The target is a phage protein from Selenomonas.

Target sequence: MKKIIGGKKYDTETAKELGHKDNINGRDIIACNDMNYQESTLYLKKTGEFFLHRNGGANTPYYDEAIEPITEDEAKRWAENAMTVEEYEAIWGEVEE

Starting nanobody binder, numbered sequentially along its chain: QVQLVESGGGLVQAGDSLRLSCAASGRTGVILTMGWFRQAPGKERERVASIEIVDDDTDYADSVKGRFTISRDNAKRTLYLQMNTLKPEDTAVYYCAAENSRGVTYWGQGTQVTVSS

Folding the sequences together gives this model.
């Protein structure tokens, strides 16, 4: 998916996928057609900017597939809920205890 | 404290191979580019190879094309340089460098590579 937002290009094919989260427990293809299905994916652009790609079923706010530019702080908040410590530190380096 | 630590250097004969490693530690921020540089005695530091983290786009100095290969392991935050068909003119201190998304560049302390004829 690609979009122009605020005069900048966002392209899930050229950006690096950093992490993914959804509300599917398992890989049932029937569950992927669920009207309550939600997913989001965090991307890093070559510029160092972040964005989310969101998609979901008709009963969710993600029904209209979208790209959302986000700040680094917003990306960190998202990652804290979606990644292991090891995955987080692979992106930003070691965190304080 | 951010550290880049090189390893794998040593004394070898012409035609030999070496593999250099560079491990990044500490609070680096988002690294966008990593690379290898080298400096021989009495010469200016020169870029040997670089890699862009987002798309793995690589670039090499003409003097090492076809002989050296840059690669990385993102999970371990480790950069590699495979050096094949080494020549005496490859003798230098080799430095790892990383540039983050804020334009800050970190440098390692260097590892010596010596190629005898």
């Amino acid at each position: 998916m690609k979009k122009i937002i605020g005069g900048k290009k966002y392209d899930t094919e050229t950006a690096k996928e950093l992490g993914h989260k959804d509300n599917i427990n398992g890989r049932d293809i029937i569950a992927c057609n669920d009207m309550n299905y939600q997913e989001s994916t965090l991307y890093l652009k070559k510029t160092g900017e972040f964005f989310l790609h969101r998609n979901g079923g008709a009963n969710t706010p993600y029904y209209d597939e979208a790209i959302e530019p986000i700040t680094e702080d917003e990306a960190k908040r998202w990652a804290e809920n979606a990644m292991t410590v090891e995955e987080y530190e692979a992106i930003w380096g070691e965190v304080e205890e | 404290q951010v550290q880049l630590v090189e390893s794998g250097g040593g004394l070898v004969q012409a035609g030999d191979s070496l593999r250099l490693s560079c491990a990044a530690s500490g609070r680096t921020g988002v690294i966008l580019t990593m690379g290898w540089f080298r400096q021989a005695p009495g010469k200016e530091r020169e870029r040997v190879a670089s890699i862009e983290i987002v798309d793995d786009d690589t670039d090499y100095a003409d003097s090492v094309k076809g002989r050296f290969t840059i690669s990385r392991d993102n999970a371990k935050r480790t950069l590699y340089l495979q050096m094949n068909t080494l020549k005496p003119e490859d003798t230098a201190v080799y430095y790892c460098a990383a540039e983050n998304s804020r334009g800050v560049t970190y440098w390692g302390q260097g590892t010596q590579v010596t190629v005898s004829s």

All structures and binding effects here are computed rather than measured, and would need experiments to confirm them.

## Step 1: Asp55→Asn

The binder's Asp55, in CDR2, forms a salt bridge with target Lys46. Does Asp55→Asn make this a better binder?

No, it is predicted to make a far worse one, with no reliable bound arrangement. Asparagine is similar in size but neutral, so the missing charge is the likely cause. The starting design remains the baseline.

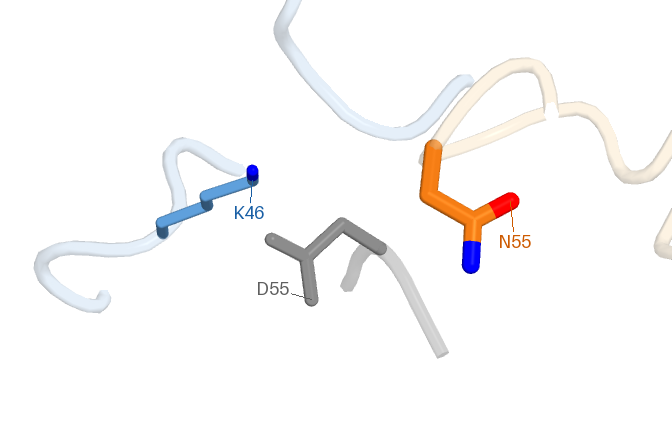
Asp55→Asn beside target Lys46, with the old side chain gray, the new one orange and target residues blue. The close-ups each come from a single predicted structure, whose polar contacts are dashed; the text follows the consensus of the predictions, so the two can differ.

## Step 2: Gly26→Tyr and Ser101→Leu

The binder's Gly26, in CDR1, hydrogen-bonds through its backbone to target Glu94, while Ser101, in CDR3, grazes target Gly48. Is a variant with Gly26→Tyr and Ser101→Leu expected to keep, gain or lose binding?

It is expected to lose a great deal, and its position on the target becomes uncertain. Added bulk may be responsible, but neither replacement can be singled out. Both are dropped.

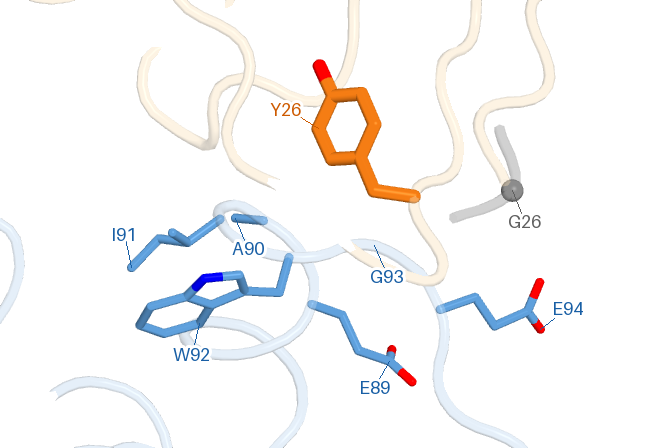
Gly26→Tyr beside target residues Glu89 through Glu94.

## Step 3: Gly29→Lys

In CDR1, the binder's Gly29 shares a backbone hydrogen bond with target Trp92. Suppose someone makes Gly29→Lys: is that an upgrade?

No, it is a large predicted downgrade, without a dependable model of the complex. A long, charged side chain may fit poorly here. The baseline stands.

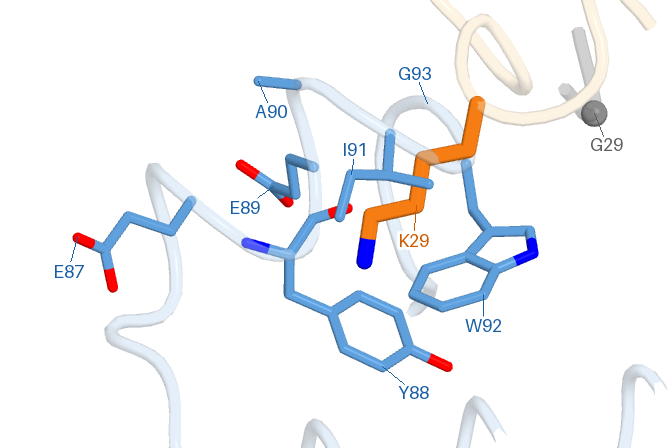
Gly29→Lys overlaid on the baseline pose, near target residues Glu87 through Gly93.

## Step 4: Asp55→Trp

The binder's Asp55 rests against target Lys46 and pairs with its charge. Would Asp55→Trp hurt how the binder sticks?

Yes, it is predicted to hurt badly, and no convincing complex emerges. Tryptophan, like asparagine, cannot form the salt bridge, which again suggests that charge matters. Asp55 stays.

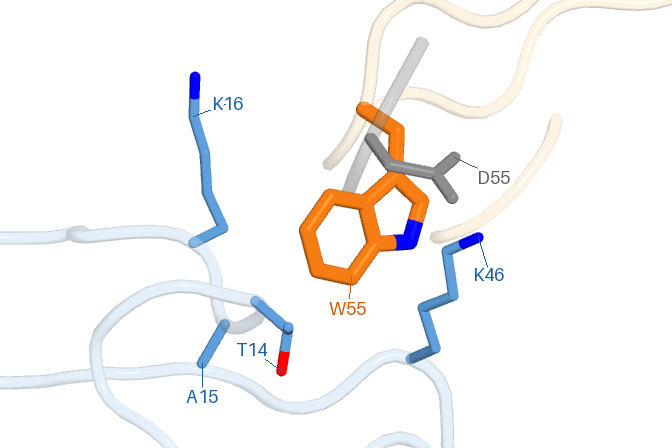
Asp55→Trp with target Thr14, Ala15, Lys16 and Lys46.

## Step 5: Thr28→Phe

The binder's Thr28, in CDR1, only brushes target Trp92 and Gly93. If we make Thr28→Phe, do we lose affinity?

Yes, predicted affinity falls sharply, and the binder cannot be placed reliably. Those faint contacts do not explain the loss, though a large ring might disturb the loop. The baseline is unchanged.

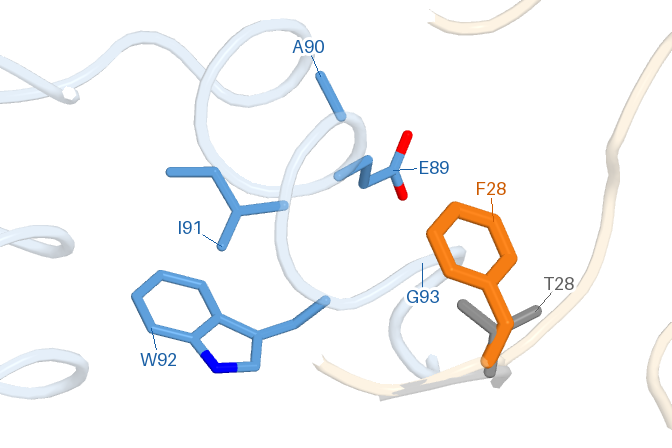
Thr28→Phe beside target residues Glu89 through Gly93.

## Step 6: Thr28→Arg

Does Thr28→Arg, at the same binder position skimming target Trp92 and Gly93, make a better binder?

No, the computed result is far worse, and the binding mode is unclear. Since two chemically different large residues fare poorly, the loop may need something compact here. Thr28 stays.

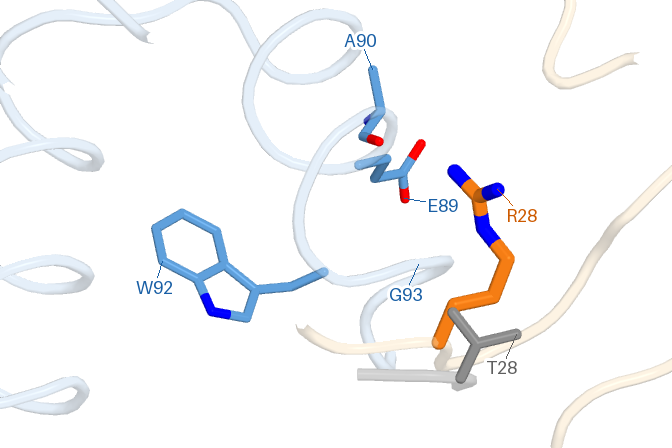
Thr28→Arg overlaid on the baseline pose, with target Glu89, Ala90, Trp92 and Gly93.

## Step 7: Ile53→Phe

The binder's Ile53, in CDR2, just reaches target Lys16. Should we expect Ile53→Phe to keep, gain or lose binding?

It is predicted to gain binding. The ring lies against target Lys16, Leu18 and Leu44, probably covering nonpolar strand surface that isoleucine cannot reach. Binder Val30 loses its contact with target Leu44, while binder Arg72 no longer sits near the like charge of target Lys16, which may also help. This variant becomes the baseline.

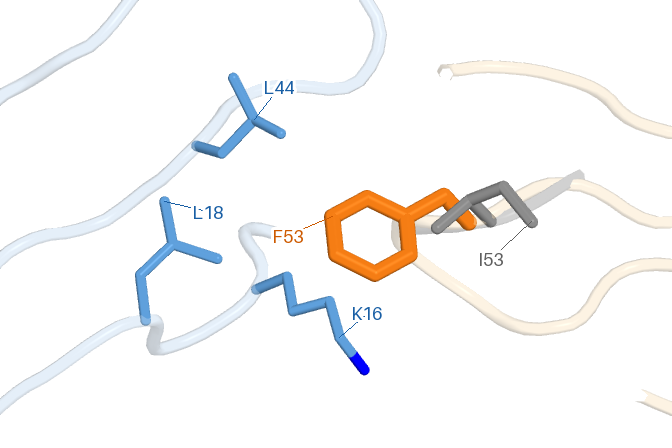
Ile53→Phe with target Lys16, Leu18 and Leu44.

## Step 8: Ile31→Arg

The binder's Ile31, in CDR1, makes only glancing contact with target Ile91. Would swapping in Ile31→Arg be an upgrade?

No, it is modelled as a severe downgrade, with no trustworthy placement. So slight a contact cannot account for this; perhaps isoleucine supports the loop's own shape. Ile31 is retained.

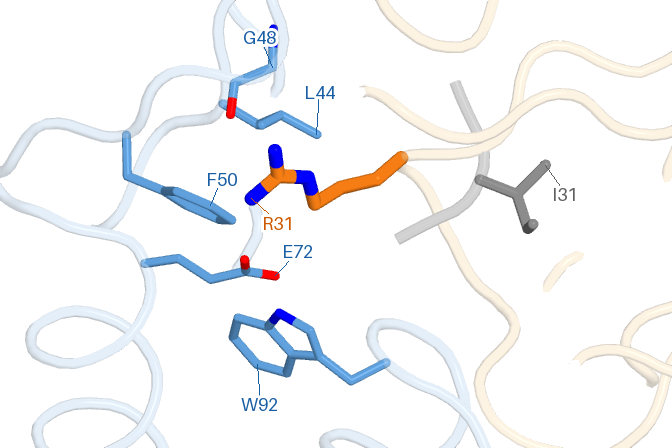
Ile31→Arg overlaid on the baseline pose, with target Leu44, Gly48, Phe50, Glu72 and Trp92.

## Step 9: Val30→Pro and Leu32→Ala

In the binder's CDR1, Val30 rests on target Ile91 and Leu32 on target Gly48. Would Val30→Pro with Leu32→Ala hurt binding?

Yes, the predicted damage is large, and the bound geometry is unresolved. Proline restricts the backbone and alanine removes nonpolar surface, so either could be responsible. Neither is kept.

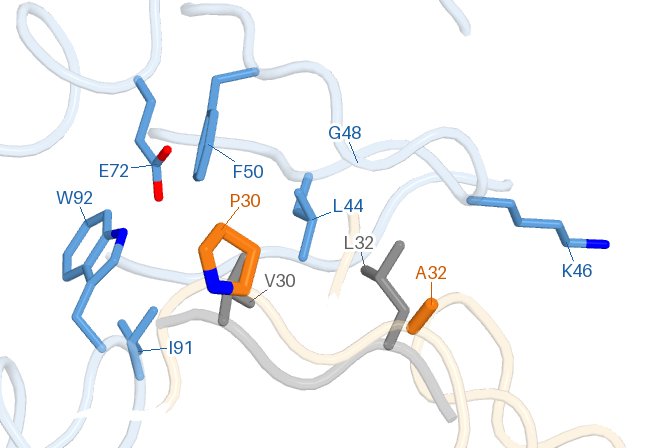
Val30→Pro and Leu32→Ala overlaid on the baseline pose, near target Leu44, Gly48, Phe50 and Ile91.

## Step 10: Leu32→Val

The binder's Leu32 sits against target Gly48. If we make Leu32→Val, do we lose affinity?

Yes, computed affinity drops steeply, and no clear binding mode remains. Valine is still hydrophobic but shorter and differently branched, suggesting that leucine's reach and shape matter against a glycine's exposed backbone. The baseline keeps Leu32.

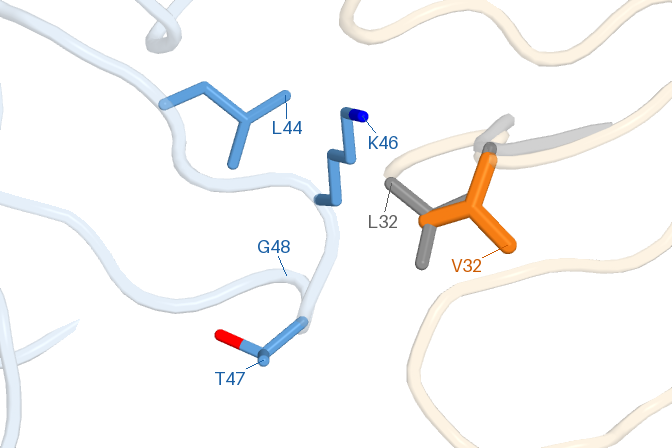
Leu32→Val overlaid on the baseline pose, with target Leu44, Lys46, Thr47 and Gly48.

## Step 11: Val30→Pro

The binder's Val30 makes nonpolar contact with target Ile91. Does Val30→Pro alone make a better binder?

No, it is predicted to be far worse, again with an uncertain placement. Proline lacks a backbone NH and may bend the loop away from the target's hydrophobic surface. This replacement could be enough to explain step 9. Val30 stays.

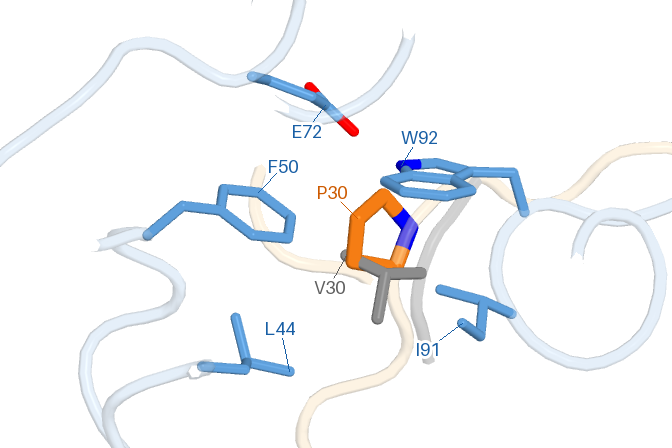
Val30→Pro overlaid on the baseline pose, with target Leu44, Phe50, Glu72, Ile91 and Trp92.

## Step 12: Arg27→His and Asp55→Val

The binder's Arg27, in CDR1, forms a salt bridge with target Glu96, as its Asp55 does with target Lys46. Is Arg27→His with Asp55→Val expected to keep, gain or lose binding?

A heavy loss is expected, and the complex cannot be modelled with confidence. Both salt bridges are probably gone. Other Asp55 replacements do comparable harm alone, so the cost of changing Arg27 is unknown. The pair is discarded.

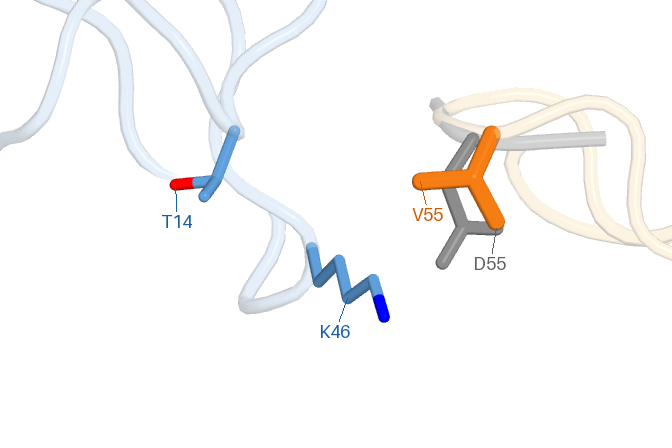
Asp55→Val with target Thr14 and Lys46.

## Step 13: Leu32→Glu and Asp55→Asn

The binder's Leu32 covers target Gly48, and its Asp55 pairs with target Lys46. Suppose someone makes Leu32→Glu and Asp55→Asn: is that an upgrade?

No, it is a major predicted downgrade, with no reliable fit. Asp55→Asn is already harmful alone in step 1, and putting a charge into a nonpolar contact may add to the cost. The baseline stands.

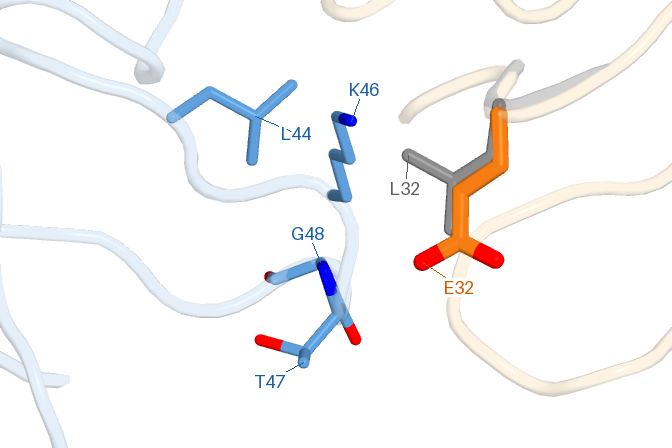
Leu32→Glu overlaid on the baseline pose, with target Leu44, Lys46, Thr47 and Gly48.

## Step 14: Phe53→Tyr and Arg102→Gly

The binder's Phe53 lies against target Lys16, Leu18 and Leu44, and its Arg102, in CDR3, forms a salt bridge with target Glu72. Would Phe53→Tyr with Arg102→Gly hurt how it sticks?

No, the pair is actually predicted to help. Tyr53 keeps the ring's contacts, while Gly102 has no lasting contact with the target. Tyrosine's hydroxyl may suit a partly exposed site, or glycine may let CDR3 relax, but the contacts do not reveal which replacement helps. Both enter the baseline.

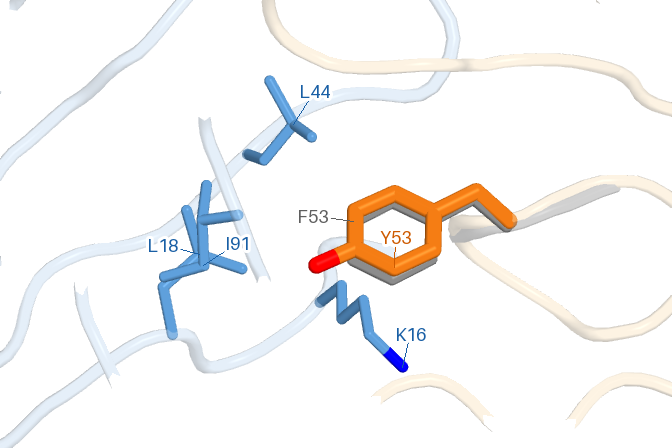
Phe53→Tyr with target Lys16, Leu18, Leu44 and Ile91.

## Step 15: Gly29→Pro

The backbone of binder Gly29 hydrogen-bonds to that of target Trp92. If we make Gly29→Pro, do we lose affinity?

No, we are predicted to gain it. Pro29 only grazes target Glu72 and Trp92, but binder Thr28 takes over the backbone bond to Trp92. Binder Val30 regains target Leu44 and hydrogen-bonds through its backbone to target Glu72.

In exchange, Val30 leaves target Trp92, and binder Gly26 and Arg77 lose their bonds to the backbones of target Glu94 and Glu89, respectively. Proline, unlike lysine, may hold the loop in a favorable shape. Pro29 joins the baseline.

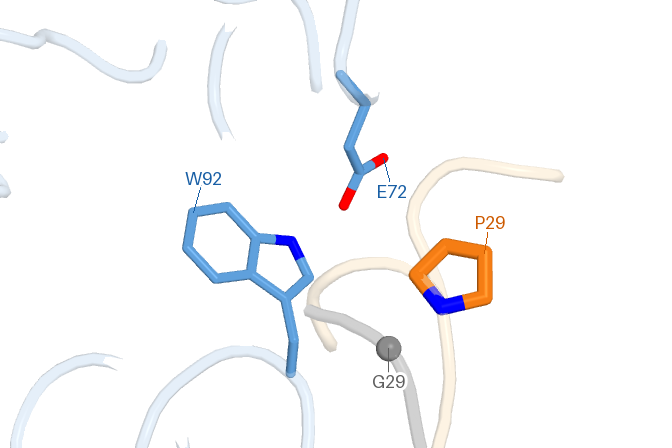
Gly29→Pro with target Glu72 and Trp92.

## Step 16: Gly26→Pro

The binder's Gly26 still has a hydrogen bond from its backbone to target Glu94. Does Gly26→Pro make a better binder?

No, it is predicted to make a much worse one. Pro26 rests on Glu94 and bonds to its backbone, but binder Thr28 loses its bond to target Trp92, and binder Val30 comes off target Leu44 and Phe50. The loop may need glycine's freedom here to seat those residues, which would also fit step 2. Gly26 stays.

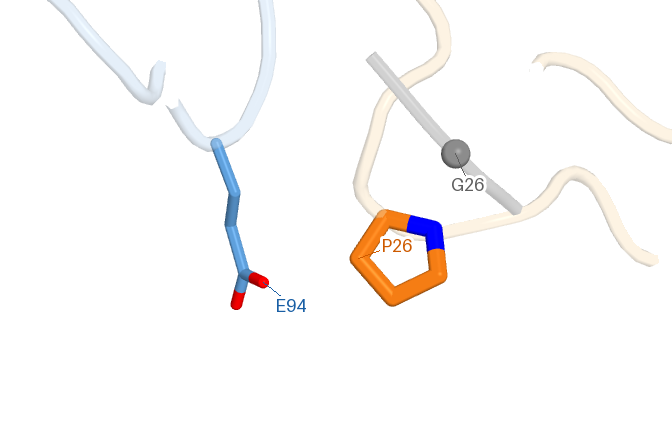
Gly26→Pro beside target Glu94, with the baseline binder overlaid on the variant's pose.

## Step 17: Tyr53→Gln

The binder's Tyr53 spans target Lys16, Leu18 and Leu44. Is Tyr53→Gln expected to keep, gain or lose binding?

It is expected to lose binding by a wide margin. A backbone hydrogen bond to Lys16 replaces the ring's packing, and binder Val54 loses contact with target Lys45. That polar bond seems a poor substitute for covering the leucines. The baseline keeps Tyr53.

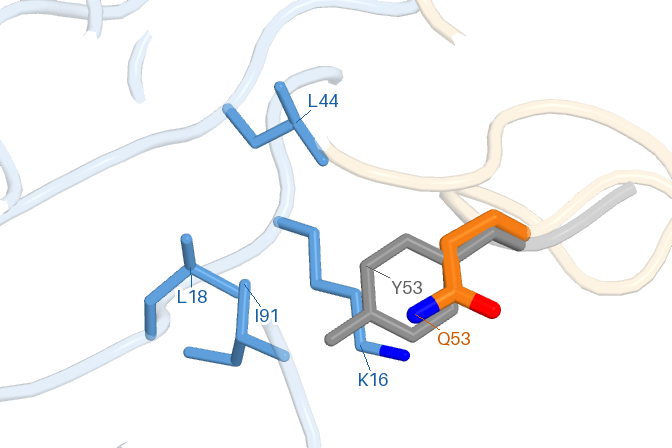
Tyr53→Gln with target Lys16, Leu18, Leu44 and Ile91.

## Step 18: Tyr53→Ile

Suppose someone makes Tyr53→Ile, restoring the starting residue where the binder's ring meets target Lys16, Leu18 and Leu44. Is that an upgrade?

No, it is a large computed downgrade. Ile53 hardly reaches Lys16, and binder Arg72 again sits near that like charge, although binder Leu32 picks up target Leu44. Together with step 7, this suggests that the site needs a broad ring and that hydrophobicity alone is insufficient. Tyr53 stays.

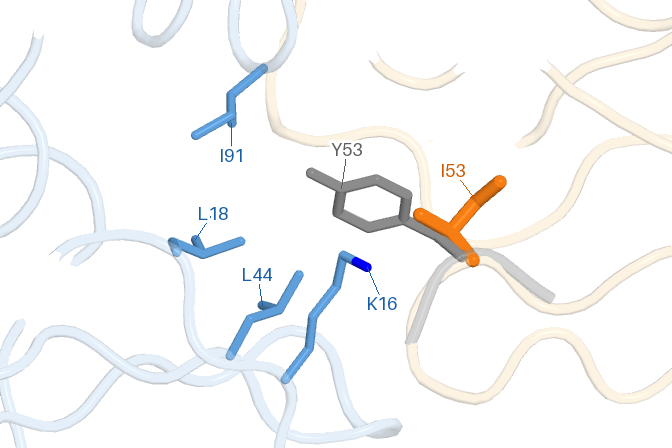
Tyr53→Ile with target Lys16, Leu18, Leu44 and Ile91.

## What the predictions favor

The best design is the baseline from step 15. It carries Gly29→Pro, Ile53→Tyr and Arg102→Gly, and is predicted to bind far better than the start, with a confidently modelled interface.

Final sequence: QVQLVESGGGLVQAGDSLRLSCAASGRTPVILTMGWFRQAPGKERERVASIEYVDDDTDYADSVKGRFTISRDNAKRTLYLQMNTLKPEDTAVYYCAAENSGGVTYWGQGTQVTVSS

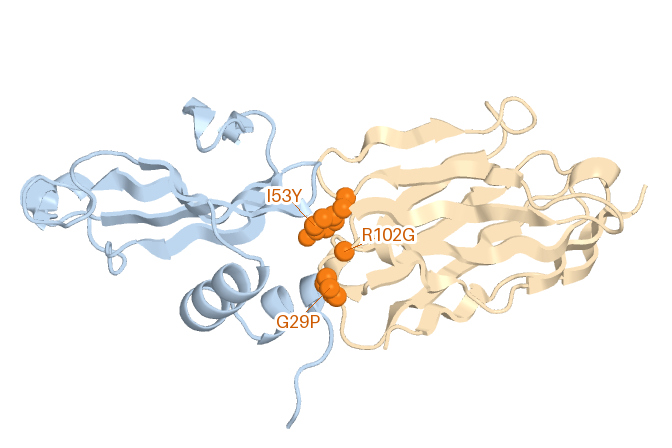
The whole final complex, with the target pale blue, the binder pale orange and side chains that differ from the start as orange spheres.

In the binder's CDR2, the predictions favor an aromatic ring at position 53 over target Lys16, Leu18 and Leu44, and a negative charge at 55 facing target Lys46. Between them, binder Val54 nestles against target Ala15, Lys16 and Leu44 through Lys46, though no step tests it.

In CDR1, they favor a particular loop shape: glycine at 26, compact threonine at 28 with its backbone bonded to target Trp92, and proline at 29. Hydrophobic residues follow, with Val30 against target Leu44, Phe50 and Ile91, isoleucine at 31, and Leu32 over target Gly48. The final model also has salt bridges from binder Arg27 to target Glu96 and from framework Arg77 to target Glu94, plus a hydrogen bond from binder Ser101 to target Glu72, none tested in isolation. The salt bridge from binder position 102 appears dispensable, at least alongside Tyr53.

The predictions argue against removing the binder's ring at 53 or its charge at 55, placing large side chains at 28, putting long, positively charged ones at 29 or 31, shortening Leu32, and introducing proline at 26 or 30.